Reshaping an antibody Fv against a replication initiation protein

The binder covered a mixed surface of helices, strands and loops on a replication initiation protein from Pseudomonadota, where hydrophobic side chains lay among charged ones. Nothing was tested at the bench: all structures and effects on binding were computed.

Target: MQFKIIGSRTITVAKLRSILEVEDKYQTFKSFNQWVIQPSIKELNEKSNLTITVQTIKTGRSIKSLQFNFKEN

Starting Fv: VH: EVQLLESGGGLVQPGGSLRLSCAASGFPFNFLQLSWVRQAPGKGLEWVSAIWLLLGAFYYADSVKGRFTISRDNSKNTLYLQMNSLRAEDTAVYYCAKEFLPSGYWGQGTLVTVSS VL: DIQMTQSPSSLSASVGDRVTITCRASQSISKPLNWYQQKPGKAPKLLIYASIPNQSGVPSRFSGSGSGTDFTLTISSLQPEDFATYYCQQSYSISAYTFGQGTKVEIK

This is the structural model for those sequences.
């Protein structure tokens, strides 16, 4: 049985930076979002069968995690 | 300059196993997607497997599902393809490729021969 | 998976000819269709990314067009270095980036 993927992934910003090997770059969340996250989402949304949104998740006033929601069309 | 270098190919009997490696260097800021593509002698290109790091997702061609496993060493810039239960039709040059942000980067390939 | 069907399987052409290669997808893929050039013993080289021409180091004589299911690679004036095998690849469905079977362009 094959499924179209519909799902959600929540990941800490620290863990995502580690997976992407960019801990030493884009030191602010603003720059990380601008140069890594948003261009990737834009490309996938424009040029693939995937629809992705992202939400920030705060602990207090700090952005600690991202929730990616995605659906294959 | 982005460089991808495959290794681990060789001669193996049907039913055997091999692990291919792809060493990556020169990427500007991330590895969002990496893939394996193969080409049997005298034949066309066949997409085999990909890893999507942003999504935490792994994909496989139907012809290799359940036999091949793609993985990545998070402490290194190295992609792996574990190939089990090898068959003669798996004989091919195996390329490592980066096909997303930036795209169009390929290694030179490593030859896998599955023969009795 | 989305199957890609290229036409023709091979063609013969002379230097200076306009060459057209077509690729049909088994279902609509909007525009993300790539074209690769491959010469014997070499890895494929990306010519057209997501129907957008002018990858770095790619001559302007290569262009891609189409959307939905029907796509075309055009070489406006064939050069000696363009004799190669050409592959289309859909990059719309991230679960399988499937290739066409290839088109061999040979000198006439």
């Amino acid at each position: 049985m094959q499924f179209k993927i519909i799902g959600s992934r929540t990941i800490t910003v620290a863990k995502l930076r580690s997976i992407l090997e960019v801990e030493d770059k884009y030191q602010t969340f603003k720059s990380f979002n601008q140069w890594v996250i948003q261009p990737s989402i834009k490309e996938l949304n424009e040029k693939s069968n995937l629809t992705i949104t992202v939400q920030t998740i705060k602990t207090g006033r700090s952005i600690k995690s991202l929730q990616f929601n995605f659906k294959e069309n | 300059e982005v460089q991808l270098l495959e290794s681990g190919g060789g001669l193996v009997q049907p039913g055997g196993s091999l692990r291919l490696s792809c060493a990556a260097s020169g990427f500007p800021f991330n590895f969002l997607q990496l893939s394996w593509v193969r080409q049997a002698p005298g034949k066309g290109l066949e997409w085999v497997s990909a890893i999507w790091l942003l999504l935490g997702a792994f994909y496989y061609a139907d012809s290799v599902k359940g036999r091949f496993t793609i993985s990545r060493d998070n402490s290194k810039n190295t992609l792996y393809l574990q190939m089990n239960s090898l068959r003669a039709e798996d004989t091919a040059v195996y390329y490592c490729a980066k096909e997303f942000l930036p795209s169009g980067y390929w290694g030179q390939g490593t030859l896998v021969t599955v023969s009795s | 998976d989305i199957q890609m069907t290229q036409s023709p399987s091979s063609l013969s052409a002379s230097v200076g000819d306009r060459v057209t290669i077509t690729c049909r997808a088994s279902q609509s893929i909007s525009k993300p269709l790539n074209w690769y050039q491959q010469k014997p013993g070499k890895a494929p080289k990306l010519l057209i990314y997501a129907s957008i021409p002018n990858q770095s180091g790619v001559p302007s004589r290569f262009s891609g067009s189409g959307s939905g299911t029907d796509f075309t690679l055009t070489i406006s004036s064939l050069q000696p270095e363009d004799f190669a095998t050409y592959y289309c690849q859909q990059s719309y469905s991230i679960s399988a980036y499937t290739f066409g079977q290839g088109t061999k362009v040979e000198i006439k």

Numbering is sequential along each chain. Residues marked heavy or light belong to the binder, and all others to the target. Each round began from the best design so far, the parent sequence.

Round 1 changed heavy leucine 54 to tyrosine, heavy leucine 101 to phenylalanine, light tyrosine 49 to aspartate and light isoleucine 94 to leucine. Predicted to render the binder less potent, the set was dropped. No reliable pose emerged, but light Tyr49 had hydrogen-bonded to target Glu43, which aspartate might repel.

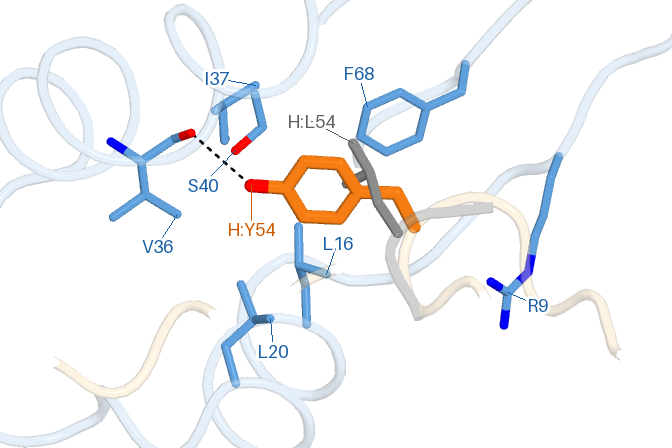
Heavy leucine 54 (old, gray) to tyrosine (new, orange), with target Arg9, Leu16 and Phe68 (blue). These views use one predicted model apiece and draw its polar contacts as dashes; the text follows the consensus of the predictions, so the two can differ.

Round 2 changed heavy glycine 56 to serine, heavy leucine 101 to phenylalanine and light tyrosine 92 to serine. The variant bound worse in the prediction and was discarded. Its placement was uncertain, though serine seemed too small to replace light Tyr92 against target Ser48 and Asn49.

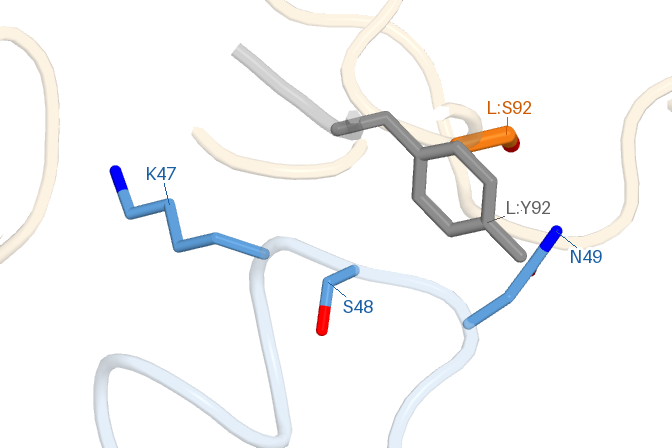
Light tyrosine 92 to serine, with target Lys47, Ser48 and Asn49.

Round 3 changed heavy tyrosine 59 to threonine, heavy leucine 101 to valine, light tyrosine 49 to arginine and light isoleucine 94 to threonine. If these went ahead, the parent sequence was expected to remain the better binder, so it stayed. The pose was unresolved; smaller side chains may have weakened packing on target Ser40, Glu43 and Leu50.

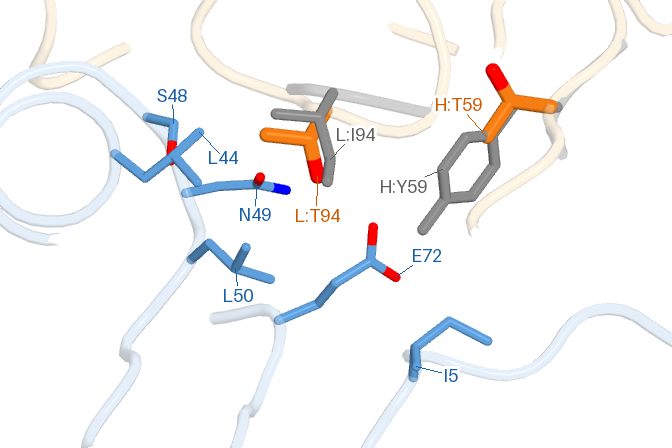
Light isoleucine 94 and heavy tyrosine 59 to threonine, overlaid on the earlier pose, with target Ile5 and Leu50.

Round 4 changed heavy phenylalanine 29 to histidine, heavy asparagine 30 to valine, and heavy leucines 54 and 55 to isoleucine. Predicted potency rose, and all were kept. Heavy Val30 retained target Leu20 and added Val36, plausibly suiting that nonpolar patch better than asparagine. Heavy Ile54 still met Phe68, heavy Ile55 shifted from Leu50 to Phe70, and heavy His29 gave up Tyr26. No mutation could be credited alone.

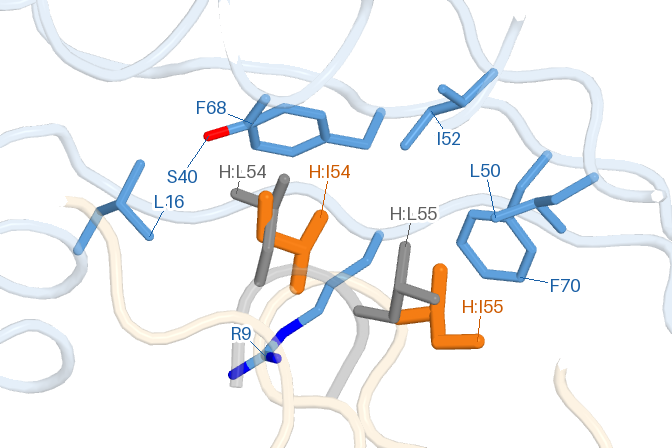
Heavy leucines 54 and 55 to isoleucine, with target Leu50, Phe68 and Phe70.

Round 5 changed heavy isoleucine 55 to tyrosine, heavy phenylalanine 100 to asparagine and light serine 95 to aspartate. The variant was computed to bind far worse and was dropped. It had no dependable pose, but asparagine probably could not replace the ring of heavy Phe100 against target Glu43 and Leu44.

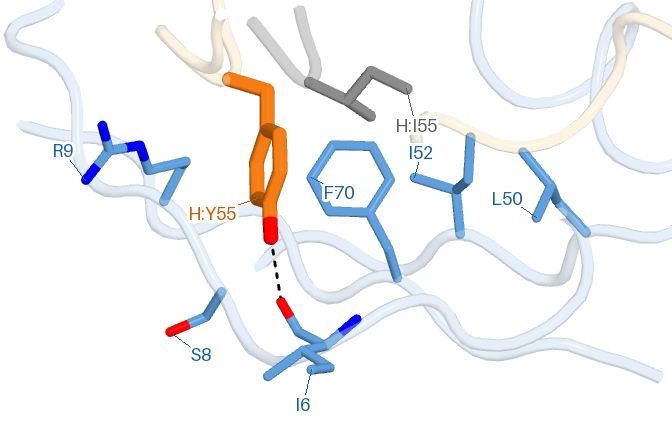
Heavy isoleucine 55 to tyrosine, with target Arg9, Leu50 and Phe70.

Round 6 changed heavy proline 28 to threonine, heavy valine 30 to glycine, heavy phenylalanine 31 to tyrosine and light proline 32 to glycine. If adopted, these were expected roughly to match the parent sequence, which stayed. Heavy Tyr31 gained a hydrogen bond to target Glu21, perhaps offsetting the packing the glycines lost on Leu20, Val36 and Lys47.

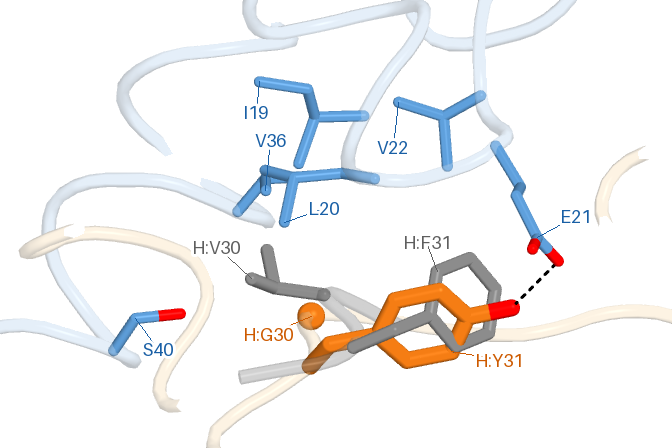
Heavy phenylalanine 31 to tyrosine and heavy valine 30 to glycine, with target Leu20, Glu21 and Val36.

Round 7 changed heavy glycine 56 to serine, heavy tyrosine 59 to glutamate, heavy phenylalanine 100 to tyrosine and light tyrosine 49 to leucine. Predicted potency fell sharply, and none was kept. The variant could not be placed reliably. Leucine could not supply the hydrogen bond to target Glu43, and glutamate seemed a poor substitute for a ring against Ile5.

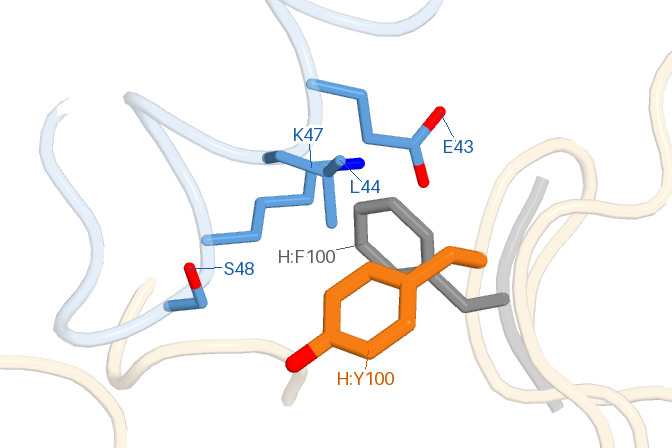
Heavy phenylalanine 100 to tyrosine, with target Glu43, Leu44 and Lys47.

Round 8 changed heavy leucine 32 to serine, heavy phenylalanine 100 to alanine, light tyrosine 92 to alanine and light isoleucine 94 to leucine. The variant bound far worse in the model and was rejected. Its pose was uncertain, but removing the rings that covered target Glu43, Leu44, Ser48 and Asn49 was a likely cause.

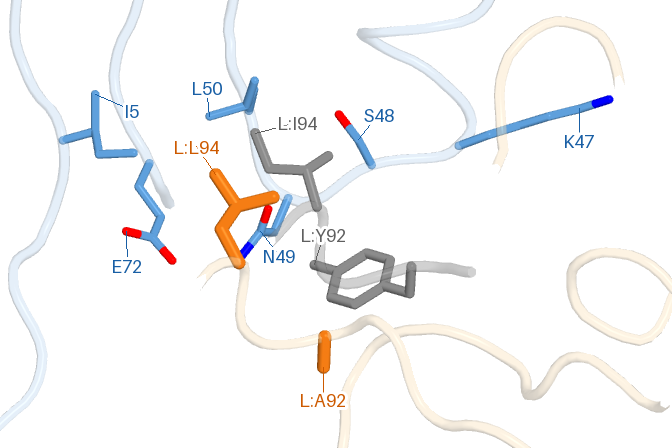
Light isoleucine 94 to leucine and light tyrosine 92 to alanine, with target Ser48, Asn49 and Leu50.

Round 9 changed light serine 30 to arginine, light proline 32 to serine and light serine 91 to isoleucine. With these in place, the parent sequence was predicted to be outperformed, and they were carried forward. Light Arg30 reached the backbone of target Ser48, while light Ser32 traded packing on Lys47 for a hydrogen bond to its backbone. Those hydrogen bonds may have anchored this edge. Light Ile91 only grazed Lys47, as serine had.

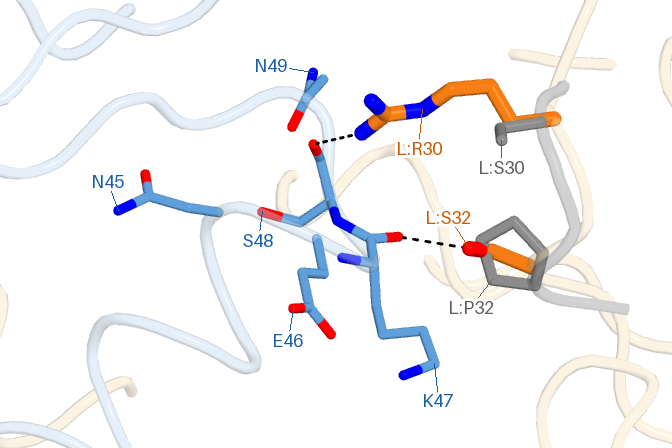
Light serine 30 to arginine and light proline 32 to serine, with target Lys47 and Ser48.

Round 10 changed heavy proline 28 to threonine, heavy tryptophan 52 to isoleucine and light isoleucine 52 to serine. These lowered predicted potency and were discarded. Heavy Thr28 gained target Tyr26, but heavy Ile52 scarcely reached Leu44, where tryptophan had rested. Light-chain hydrogen bonds to Glu43 and Ser48 also vanished, probably adding to the cost.

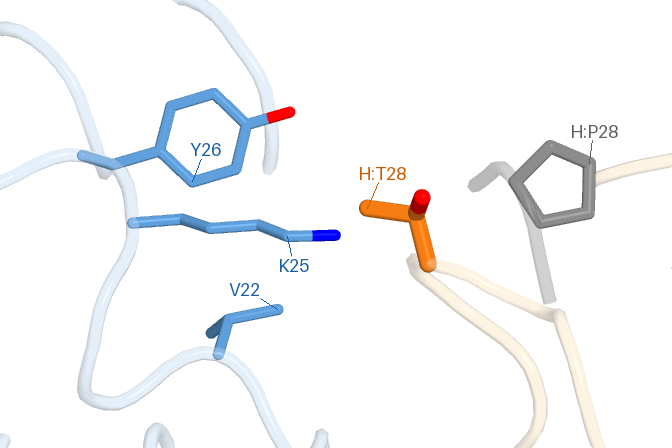
Heavy proline 28 to threonine, the old binder overlaid on the new pose, with target Lys25 and Tyr26.

Round 11 changed heavy isoleucine 54 to tryptophan, heavy alanine 57 to arginine and heavy tyrosine 59 to methionine. The variant was modelled to bind about equally and was not kept. Heavy Trp54 exchanged target Phe68 for Ile11, Leu16 and Ile19, heavy Arg57 hydrogen-bonded to the Ile6 backbone, and heavy Met59 lay against Ile5. Heavy Phe100 lost Glu43, so gains and losses apparently balanced.

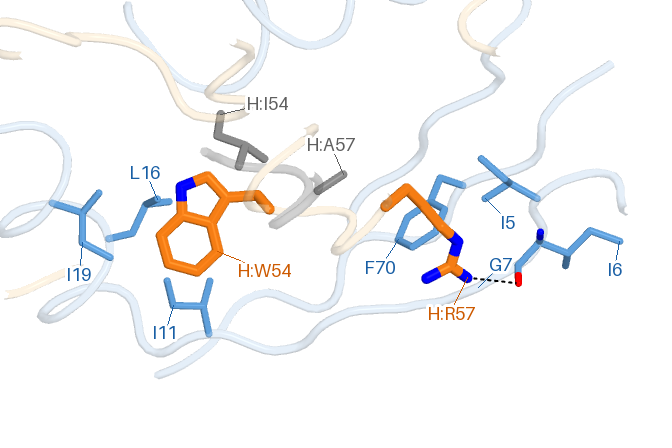
Heavy isoleucine 54 to tryptophan and heavy alanine 57 to arginine, with target Ile6, Ile11 and Leu16.

Round 12 changed heavy histidine 29 to glycine, and heavy glycine 56 and heavy alanine 57 to glutamate. If introduced, these were expected to surpass the parent sequence, and they were adopted. Both glutamates formed salt bridges with target Arg9, which heavy Gly56 had only brushed, and heavy Glu57 preserved the packing on Ile5. Charge pairing was the likeliest explanation.

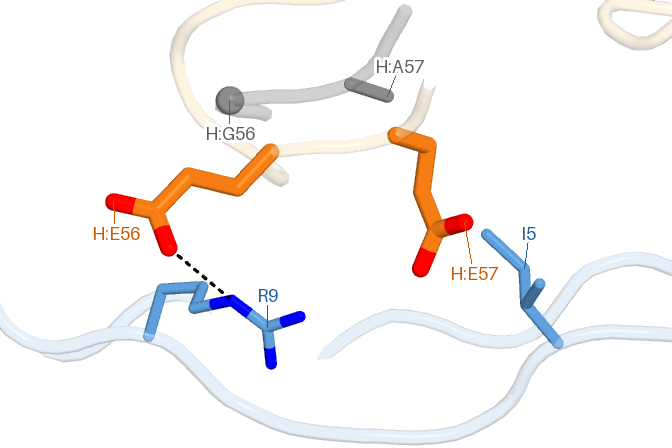
Heavy alanine 57 and heavy glycine 56 to glutamate, with target Ile5 and Arg9.

Round 13 changed heavy phenylalanine 31 to methionine, heavy glutamate 57 to leucine, heavy leucine 101 to histidine and light isoleucine 52 to tryptophan. These left predicted potency about equal, and the parent sequence stayed. Heavy Leu57 lost the salt bridge to target Arg9 but met Phe70, perhaps in compensation. Heavy His101 kept Glu43 but not Ser40.

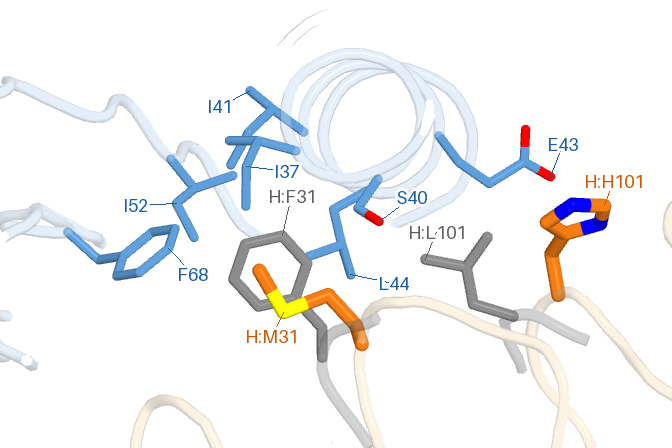
Heavy phenylalanine 31 to methionine and heavy leucine 101 to histidine, with target Ser40 and Glu43.

Round 14 changed heavy phenylalanine 31 to histidine, heavy leucine 32 to tyrosine, heavy leucine 53 to alanine and heavy isoleucine 54 to valine. The variant was predicted to bind worse and was dropped. Heavy Val54 still met target Leu16 and Phe68, and the others remained marginal, so the contacts did not explain the decline.

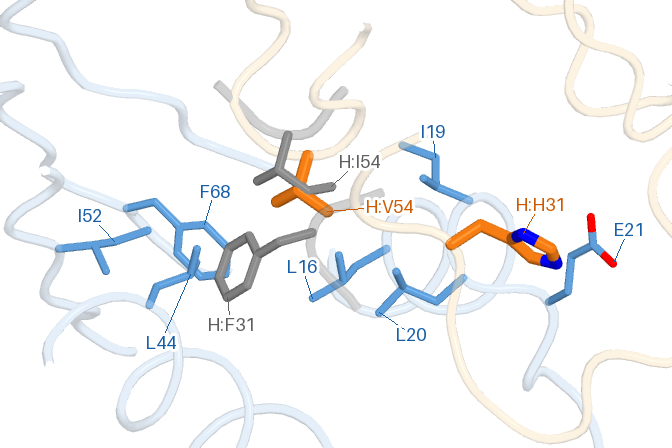
Heavy isoleucine 54 to valine and heavy phenylalanine 31 to histidine, with target Leu16, Leu20 and Phe68.

Round 15 changed heavy glycine 29 to proline, heavy phenylalanine 31 to tyrosine and light isoleucine 52 to serine. If these went ahead, the parent sequence was expected to be the far better binder, so it stayed. Heavy Tyr31 settled against target Ile19 and Leu20, but losses elsewhere may have dominated: heavy Val30 left Leu20, light Ala50 left Lys47, and light Tyr49 lost its hydrogen bond to Glu43.

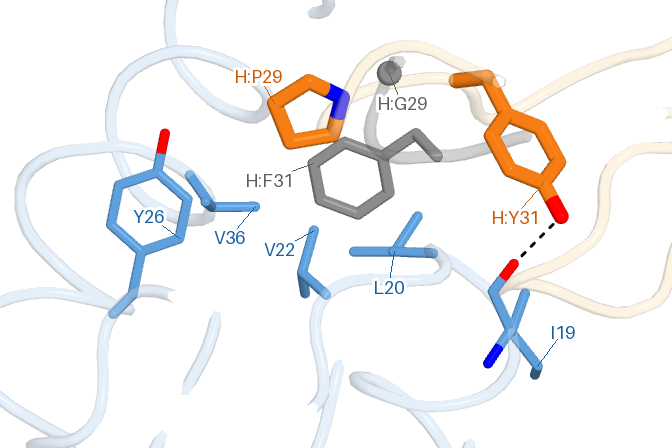
Heavy phenylalanine 31 to tyrosine and heavy glycine 29 to proline, the old binder overlaid on the new pose, with target Ile19 and Leu20.

Round 16 changed heavy valine 30 and heavy tyrosine 59 to phenylalanine, and light arginine 30 to lysine. Computed potency was about the same, and none was retained. Heavy Phe30 kept target Val36 but lost Leu20, and light Lys30 missed the Ser48 backbone. Closer packing of heavy Phe59 on Ile5 may have compensated.

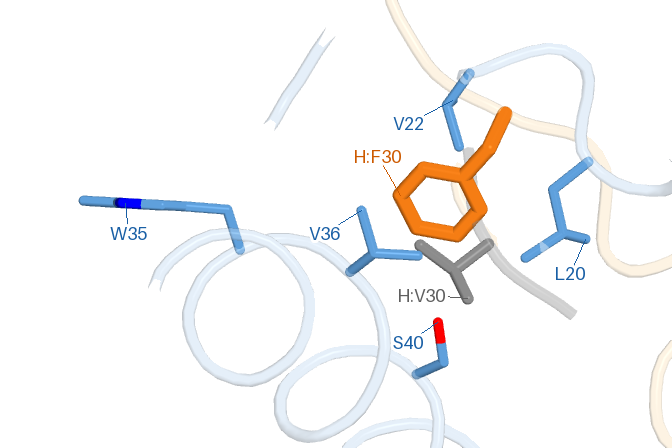
Heavy valine 30 to phenylalanine, the old binder overlaid on the new pose, with target Leu20 and Val36.

Round 17 changed heavy isoleucine 54 to lysine, heavy leucine 101 to phenylalanine and light arginine 30 to tyrosine. The variant bound far worse in the prediction and was rejected. No trustworthy pose emerged; burying a charge against target Leu16 and Phe68 was one plausible cause.

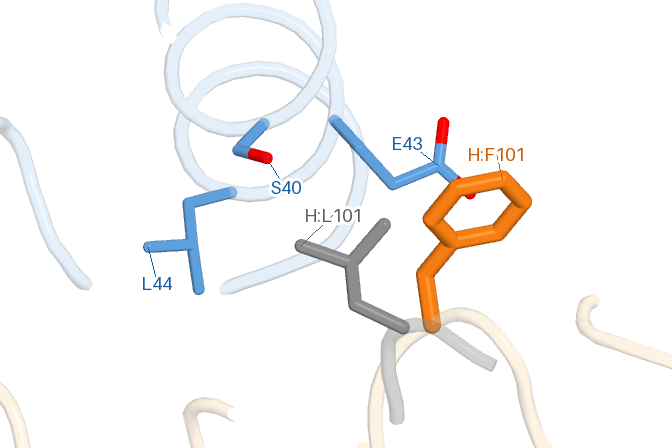
Heavy leucine 101 to phenylalanine, overlaid on the earlier pose, with target Ser40, Glu43 and Leu44.

The best design combined rounds 4, 9 and 12. Its interface was confidently modelled, and it was predicted to bind far better than the start.

Final Fv: VH: EVQLLESGGGLVQPGGSLRLSCAASGFPGVFLQLSWVRQAPGKGLEWVSAIWLIIEEFYYADSVKGRFTISRDNSKNTLYLQMNSLRAEDTAVYYCAKEFLPSGYWGQGTLVTVSS VL: DIQMTQSPSSLSASVGDRVTITCRASQSIRKSLNWYQQKPGKAPKLLIYASIPNQSGVPSRFSGSGSGTDFTLTISSLQPEDFATYYCQQIYSISAYTFGQGTKVEIK

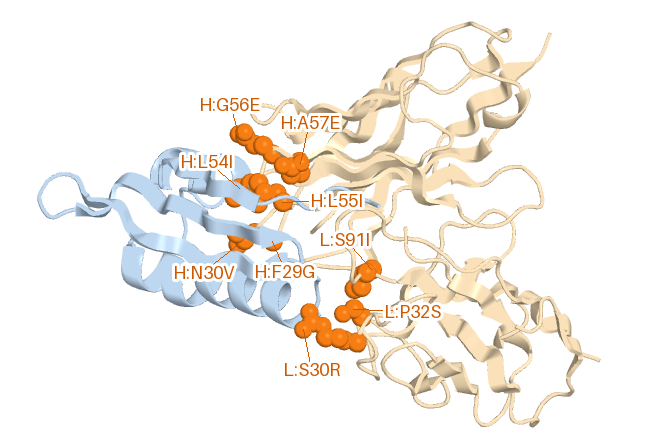
The final complex, with the target pale blue, the binder pale orange and side chains differing from the start as orange spheres.

The predictions favored a hydrophobic center: heavy Val30 on target Leu20 and Val36, heavy Ile54 and Ile55 on Leu16, Phe68 and Phe70, and aromatic heavy Trp52 and Phe100 on Leu44. Around it they favored acids at heavy 56 and 57 facing Arg9, hydrogen-bond donors at light 30 and 32 facing the Ser48 and Lys47 backbone, light Tyr49 on Glu43, and light Tyr92 and Ile94 along Ser48 to Leu50.

They disfavored sets that replaced heavy Phe100 or those light tyrosines, shrank heavy Trp52, or placed lysine at heavy 54, phenylalanine at heavy 101 or serine at light 52. Because mutations always came in groups, each single-position preference remained an inference.